User: How does a nanobody cover a site that mixes greasy helical side chains, glycine-containing loops and scattered charges, without leaving polar groups buried and unpaired? The target is an ABC transporter substrate-binding protein from Paenibacillaceae.

Target: MAWGGDPDVIHTLRTMGDIMNRKTEAEAWISEFEKKLQRIRDQIDVRIEPGTTALTFVYYDKEMLIGGEGGTLGKLIYQDYGFRMPDQLKQYADGGTALSLEAFIANPADYYFTQMTDDEMAELTELFKDPLYSTLPAVKNNRIINVSRQKWNYGPYRVDEAVDELIAQMNKLQ

Starting nanobody: QVQLVETGGGLVQPGGSLRLSCTASGFRFVMGIVTWYRQAPGKQRELVAVIEPRDGDTNYTDSVRGRFTISRDNTKNMVYLQMNSLKPEDTAVYYCNVPGKDSWGQGTQVTVSS

The two are predicted to dock like this:
């Protein structure tokens, strides 16, 4: 699951499991994944100051594609770690839409969370050298957290790995 | 909000071909799973084809595999269903959908008749 408009993987698996007549397999995987998420929640000890903002996005084909609050990783970021979207961007909470570069610059967050390949991250890094971006709080303070992948893909196996990487990155903040 | 519009349906003889199109506002198809479903009168809606985000891996229900092809044009923000070797049992209303976005279009009617 990518952050960009991706629904909760659990919800998606239930929908697809019903349609494909594989409900038992889907529910078995969901049960184990929920146990994993609960263990992760019980072990979170990174404290984020209340009111700290974050924006999840993917930089793809020169656009900022917003991830939203509702996906598996988005819920960890916004519900479990307690980040908030910038108020002016709350209309994008469902995810999956493009944010103009002007709106991105005008509505900075304290943190940026991305889920991009190394090549895509290199493109974003080059963009962020421009003075319009380099002074943004998350860029200036090195608060860009990328869950690195070899490629975008969708599936419960890949989401499971992405959760582990996000947690590892968050633990490094202390 | 996500708005989906399906087009390209019509009446065709057995063995014929049609290409369905799906457009969206409020969602970039590259960002999510896109599916085609169909529903014949008196039957439940069934999955036809799936395309994954970005990488574009595809899958199909057995009854259409080898005959139907799902594809995506990210620049135009469009998803297609190419339907070849059509059979009367393919007659249905066809819908595109992004799982997890609670939005359905009106669908497009495909009728395969002699």
């Amino acid at each position: 699951m990518a952050w960009g408009g991706d629904p909760d993987v659990i919800h998606t698996l239930r929908t697809m499991g019903d349609i494909m007549n594989r409900k038992t397999e889907a529910e078995a995987w969901i049960s184990e994944f929920e146990k994993k998420l609960q263990r992760i929640r019980d072990q979170i000890d990174v404290r984020i100051e209340p009111g700290t903002t974050a924006l999840t996005f993917v930089y793809y084909d020169k656009e900022m594609l917003i991830g939203g609050e509702g996906g598996t990783l988005g819920k960890l970021i916004y519900q479990d770690y307690g980040f908030r979207m910038p108020d002016q961007l709350k209309q994008y909470a469902d995810g999956g839409t493009a944010l103009s570069l002007e709106a991105f610059i005008a509505n900075p967050a304290d943190y940026y969370f991305t889920q991009m390949t190394d090549d895509e991250m290199a493109e974003l890094t080059e963009l962020f050298k421009d003075p319009l971006y380099s002074t943004l709080p998350a860029v200036k303070n090195n608060r860009i957290i990328n869950v690195s992948r070899q490629k975008w893909n969708y599936g419960p196996y890949r989401v499971d790995e992405a959760v582990d990487e996000l947690i590892a990155q968050m633990n490094k903040l202390q | 909000q996500v708005q989906l519009v399906e087009t390209g349906g019509g009446l065709v003889q057995p063995g014929g071909s049609l290409r369905l199109s799906c457009t969206a506002s409020g969602f970039r198809f590259v960002m999510g799973i896109v599916t085609w479903y169909r529903q014949a009168p008196g039957k439940q809606r069934e999955l036809v084809a799936v395309i994954e985000p970005r990488d574009g891996d595809t899958n199909y229900t057995d009854s259409v595999r080898g005959r139907f092809t799902i594809s995506r044009d990210n620049t135009k923000n469009m998803v297609y269903l190419q339907m070849n070797s059509l059979k009367p049992e393919d007659t249905a209303v066809y819908y595109c959908n992004v799982p997890g976005k609670d939005s359905w279009g009106q669908g497009t009617q495909v009728t395969v008749s002699s």

Expert: It has to match both shape and chemistry, using its three variable loops, CDR1 to CDR3, and the framework beneath them. All the structures and binding effects discussed here are computed, not measured. Numbering runs sequentially along each chain and follows no antibody scheme.

User: What does G100A do in the binder's CDR3?

Expert: Predicted binding is about the same. Glycine has no steady partner, while alanine rests against target P7. That small contact brings no clear benefit, so the starting design remains the running best.

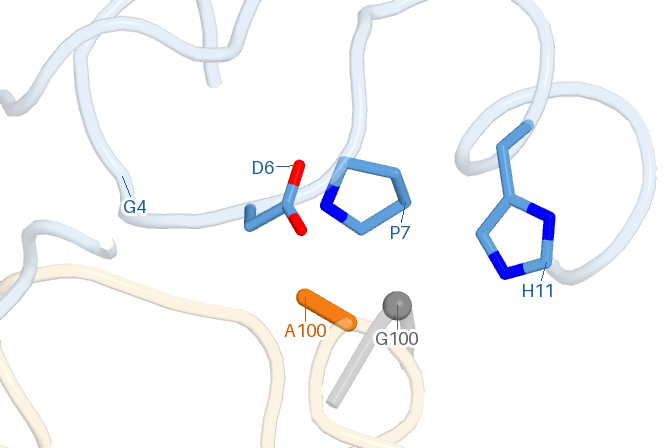
G100A is shown near target G4, D6, P7 and H11, with the old side chain gray, the new one orange and the target blue. Throughout, dashed lines are the polar contacts of just the one model drawn; only those that persist from model to model count as bonds in the text.

User: And K101R, next door?

Expert: It is expected to reduce affinity, so lysine stays. Lysine hydrogen-bonds to the backbone of target D94 and G95, whereas arginine keeps only the G95 bond. The binder shifts, and its R54 loses target Y60 and E120. The charge is unchanged, which suggests that the broader guanidinium group fits this loop less well.

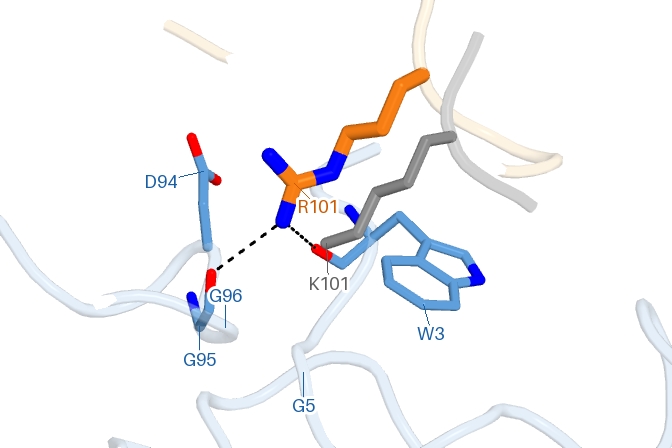
K101R is shown beside target W3, D94, G95 and G96.

User: What about F27A in CDR1?

Expert: Predicted binding is weaker, and the mutation is dropped. Phenylalanine lies against target G96. Alanine touches both G96 and W3 in a shifted pose, but binder M31 loses target G96 and binder K101 loses its bond to target D94. The ring may help position the surrounding contacts.

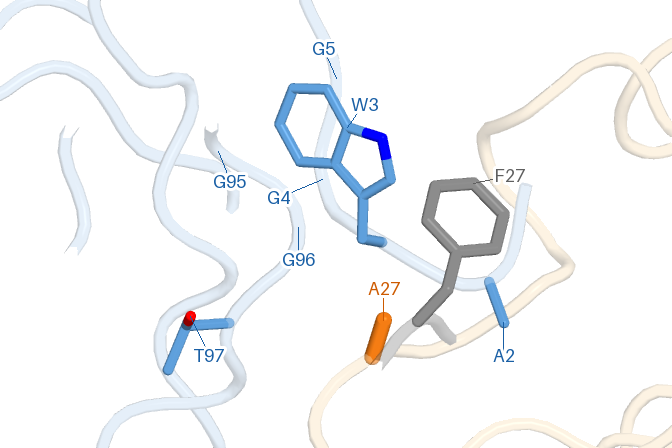
F27A is shown with target W3, G95, G96 and their neighbors.

User: How does F27D fare?

Expert: Predicted binding is much weaker than for the running best. No reliable pose emerges, so the new contacts are unknown. Replacing the ring on target G96 with a carboxylate plausibly sacrifices packing and adds a charge that is costly to remove from water.

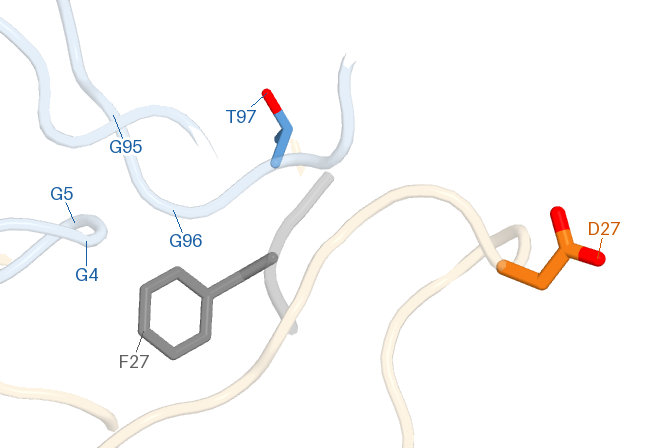
F27D is laid onto the earlier pose near target G95, G96 and T97.

User: And F27P?

Expert: This too is expected to reduce affinity sharply, with no dependable placement of the binder. Proline removes the ring that meets target G96 and restricts the backbone, and either change could disturb CDR1. F27 stays.

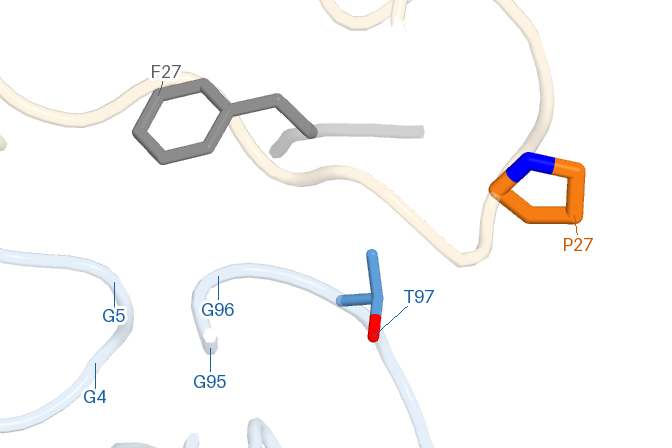
F27P is overlaid on the earlier pose beside target G95, G96 and T97.

User: What happens with P53L in CDR2?

Expert: Predicted binding is weaker, so the starting design still leads. Proline touches target Y154, while leucine finds no steady partner. The binder moves, and its R28 gains a salt bridge to target D61 but loses its backbone bond to G96. Binder M31 trades target L65 and G96 for R149. The gains apparently fail to repay the losses.

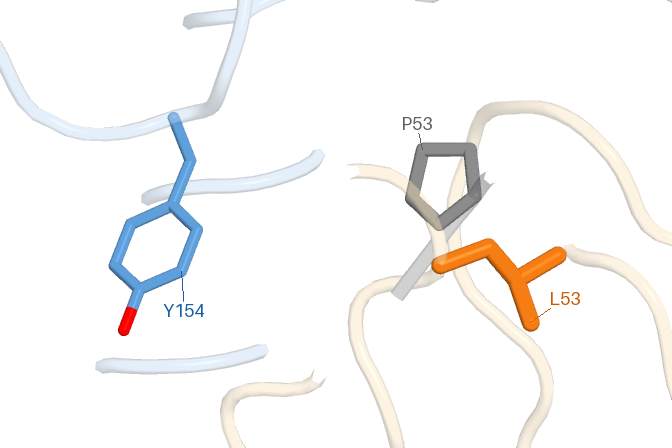
P53L is shown next to target Y154.

User: What about R54I/P99N, in CDR2 and CDR3?

Expert: The pair is expected to enhance affinity and becomes the running best. R54 touches target Y60 and forms a salt bridge with E120; isoleucine gives up the bridge but nestles against target V58, Y60 and R149. P99 only grazes target P7, whereas asparagine meets both D6 and P7. Binder N59 also reaches target I19, and the G100 backbone bonds to target H11, although contacts with target Y154 and D94 are lost. Closer packing may explain the gain, but neither mutation can be credited alone.

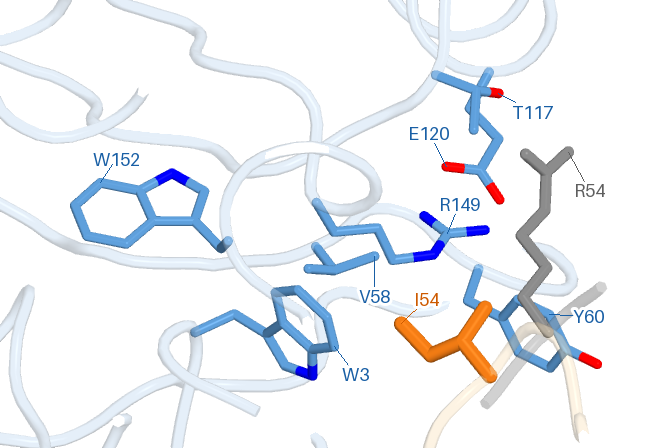
R54I is shown among target V58, Y60, E120 and R149.

User: From there, what does G26H/F27S do in CDR1?

Expert: Predicted binding is far weaker, and the pair is discarded. G26 has no steady contact and F27 rests on target G96, but the variant cannot be placed reliably. Losing the ring fits the other results at position 27, though histidine may contribute.

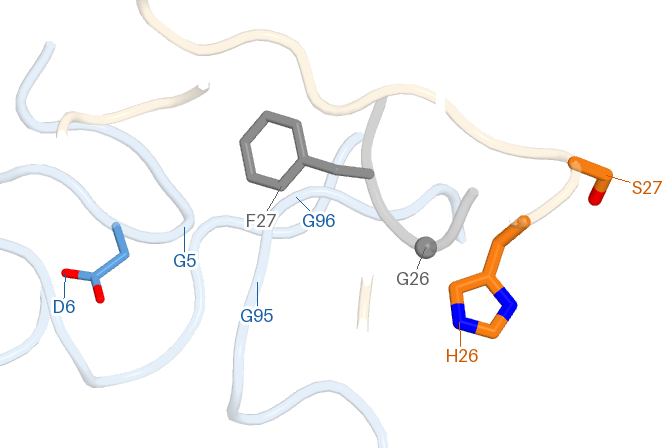
G26H/F27S is laid onto the earlier pose near target G5, D6, G95 and G96.

User: And R28V, in the same loop?

Expert: A large reduction in affinity is expected, so arginine stays. It makes a salt bridge with target E63 and a backbone-to-backbone hydrogen bond with G96. The variant has no trustworthy pose, but valine cannot supply the charge, and its branching might also disturb the backbone pairing.

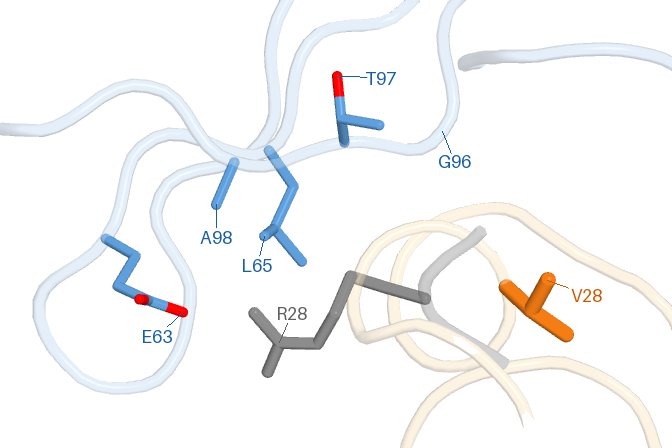
R28V is overlaid on the earlier pose by target E63, L65 and G96.

User: How does N99Y in CDR3 compare?

Expert: Predicted binding is much weaker, leaving R54I/P99N as the running best. Asparagine sits against target D6 and P7, whereas tyrosine lies on the helix at T12 and M16. Binder K101 regains its bond to target D94, but framework L47 loses target D18. The ring may be too large for the place asparagine occupies.

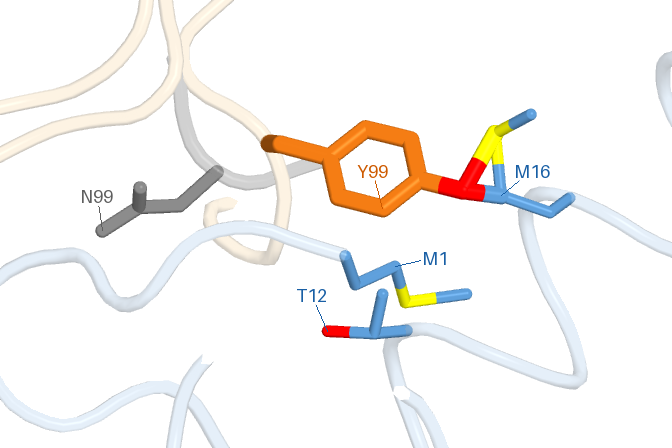
N99Y is shown near target M1, T12 and M16, with the old binder laid onto the new pose.

User: What does I33L do in CDR1?

Expert: Predicted binding is stronger, and I33L joins the running best. Leucine keeps isoleucine's contacts with target T12 and T15 and adds P7, while binder F27 gains target G95. The two side chains are isomers, so the benefit probably comes from shape, with the branch one carbon farther from the backbone.

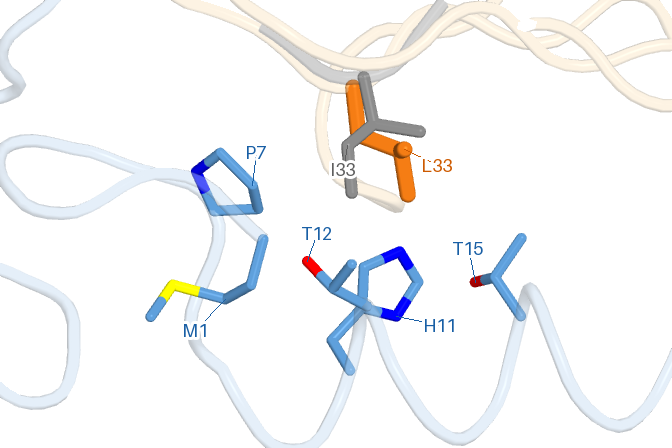
I33L is shown against target P7, H11, T12 and T15.

User: And nearby M31V?

Expert: Expected affinity is essentially unchanged, and methionine is retained. Both side chains touch target L65 and G96, although binder I54 loses target V58 in the variant. In this pose, a smaller nonpolar group seems sufficient.

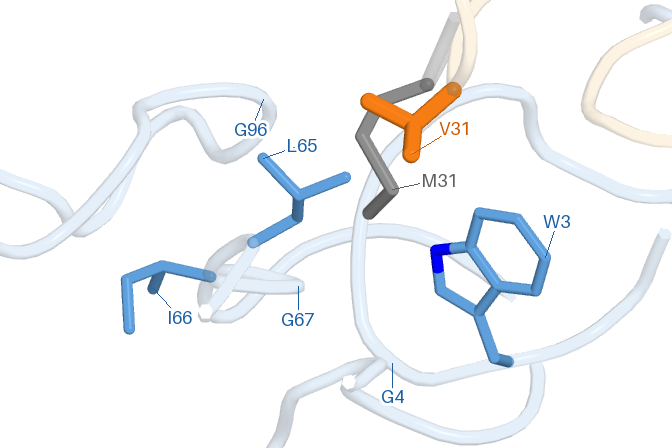
M31V is shown with target W3, L65 and G96.

User: What about D57E in CDR2?

Expert: Predicted binding holds about level, so aspartate stays. Neither acid has a steady target contact, which may be why the extra length matters little. Binder F27 loses target G95 without an evident cost.

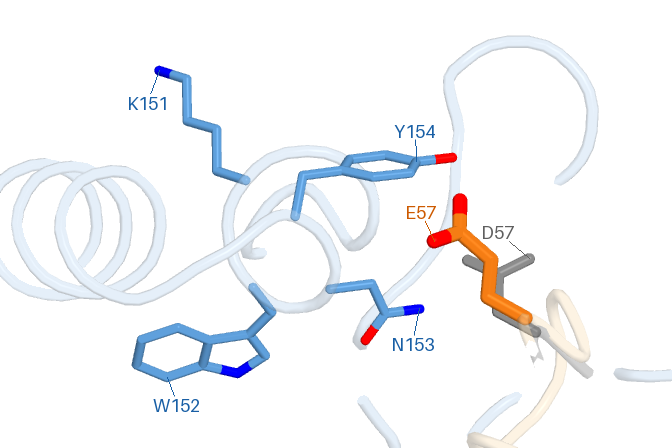
D57E is shown near target K151, W152, N153 and Y154.

User: How does G100L in CDR3 fare?

Expert: It is expected to reduce affinity and is not kept. In the running best, glycine's backbone hydrogen-bonds to target H11. Leucine instead presses against target P7, H11, T12 and T15, while binder I54 and N59 lose target V58 and I19, respectively. The added packing seems not to cover the cost of the lost bond and the disturbance elsewhere.

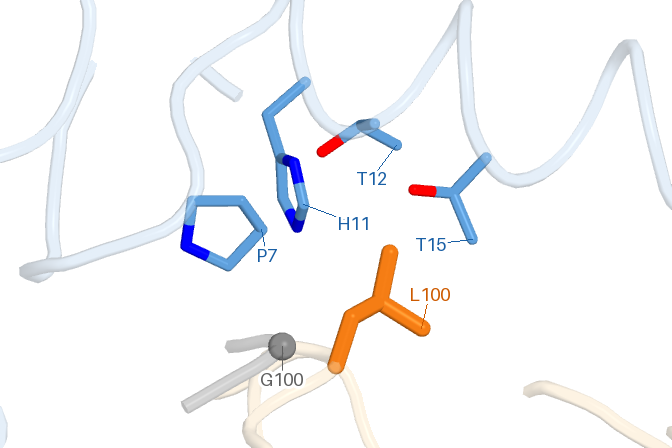
G100L is shown beside target P7, H11, T12 and T15.

User: And N99F?

Expert: Predicted binding is far weaker, so asparagine remains. Phenylalanine leaves target D6 and P7 for T12, T15 and M16. The pose changes, and binder L33 loses target P7 and T12 as new contacts form at target W152 and Y154. Together with tyrosine, this points to aromatic bulk as the likely problem.

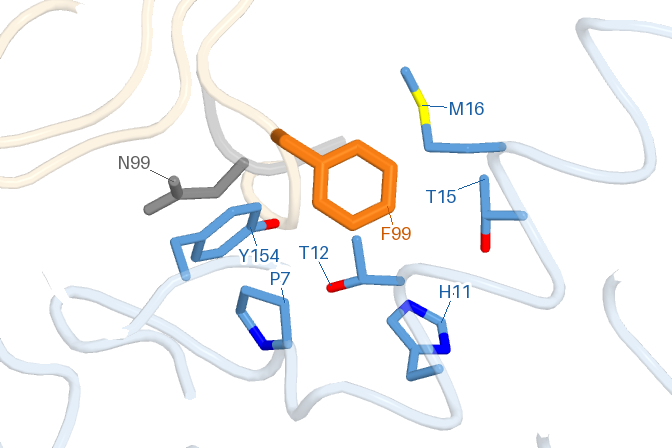
N99F is shown by target T12, T15 and M16, with the old binder overlaid on the new pose.

User: What does P53L do in the current running best?

Expert: Here it is expected to enhance affinity, and it is carried forward. Proline now touches target A2, and leucine again has no steady partner. The binder repositions: its F27 leaves target G95 and G96 for M1 and A2, its R28 loses the backbone bond to target G96, and its V2 pairs backbones with target M1. Leucine's own contacts do not explain the gain. Since the same mutation weakens predicted binding in the starting design, its effect appears indirect and dependent on the intervening mutations.

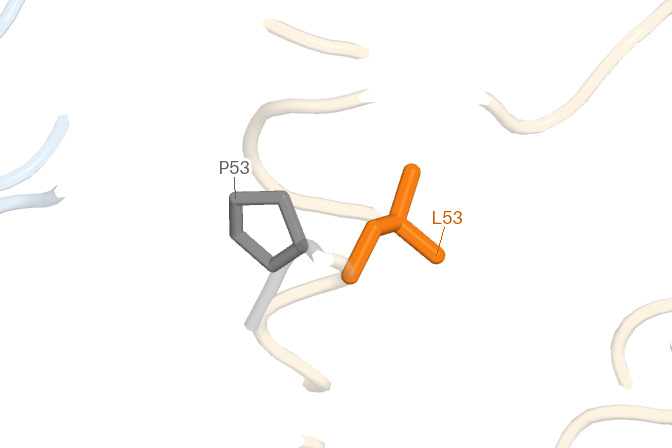
P53L is shown with the old binder laid onto the new pose and no target residue close enough to draw.

User: What about K101V in CDR3?

Expert: Predicted binding is much weaker, and lysine is kept. It lies along target M1 and G4 and hydrogen-bonds to the D94 backbone, while valine touches only target W3. Binder V2 and F27 lose their hold on target M1, despite new contacts from binder N99 to target H11 and T15. Lysine's reach and amino group both plausibly matter.

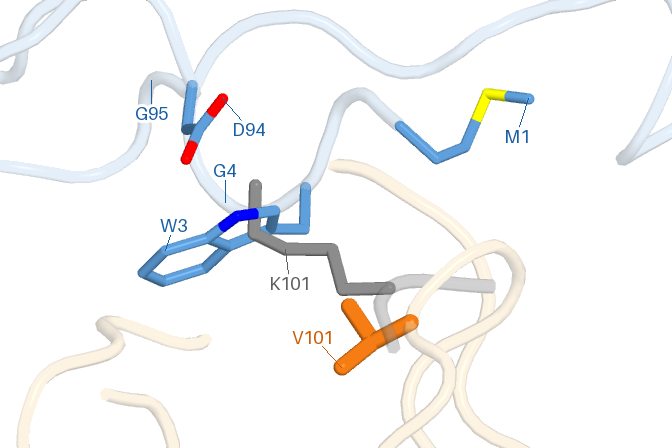
K101V is shown among target M1, W3, G4, D94 and G95.

User: Which design comes out best overall?

Expert: The variant carrying I33L/P53L/R54I/P99N, whose predicted binding is much stronger than the starting design's and whose interface is modelled with confidence.

Its sequence: QVQLVETGGGLVQPGGSLRLSCTASGFRFVMGLVTWYRQAPGKQRELVAVIELIDGDTNYTDSVRGRFTISRDNTKNMVYLQMNSLKPEDTAVYYCNVNGKDSWGQGTQVTVSS

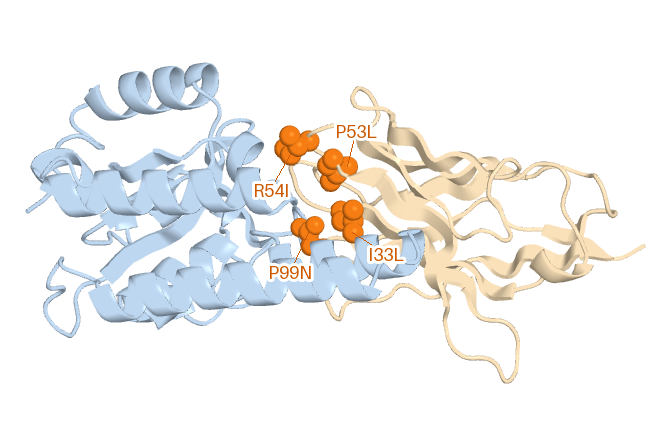
The final complex is shown with the target pale blue, the binder pale orange and the side chains that differ from the start as orange spheres.

User: So what does this target want from a binder?

Expert: The predictions favor nonpolar packing combined with hydrogen bonds to the target's backbone. In the final pose, binder F27, V30 and M31 gather around target W3, while binder V2 and R28 pair with the backbone of target M1 and A2. R28 also forms a salt bridge with target D61. Binder L33, L47 and V50 cover the target helix from T12 to I19, with leucine preferred over isoleucine at 33.

In CDR2, I54 lies against target R149 and Q150, and L53 is favored only alongside the other retained mutations. Binder E52, D55 and D57 make polar contacts across target N153, Y154 and R158, though no variant tests them in this pose. In CDR3, the predictions favor a compact asparagine at 99 bonding to the backbone of target G4 and G5, a small residue at 100 beside target H11, and lysine at 101 reaching target D94.

They disfavor removing the ring at 27, replacing arginine with valine at 28, aromatics at 99, leucine's bulk at 100, and either arginine or valine at 101.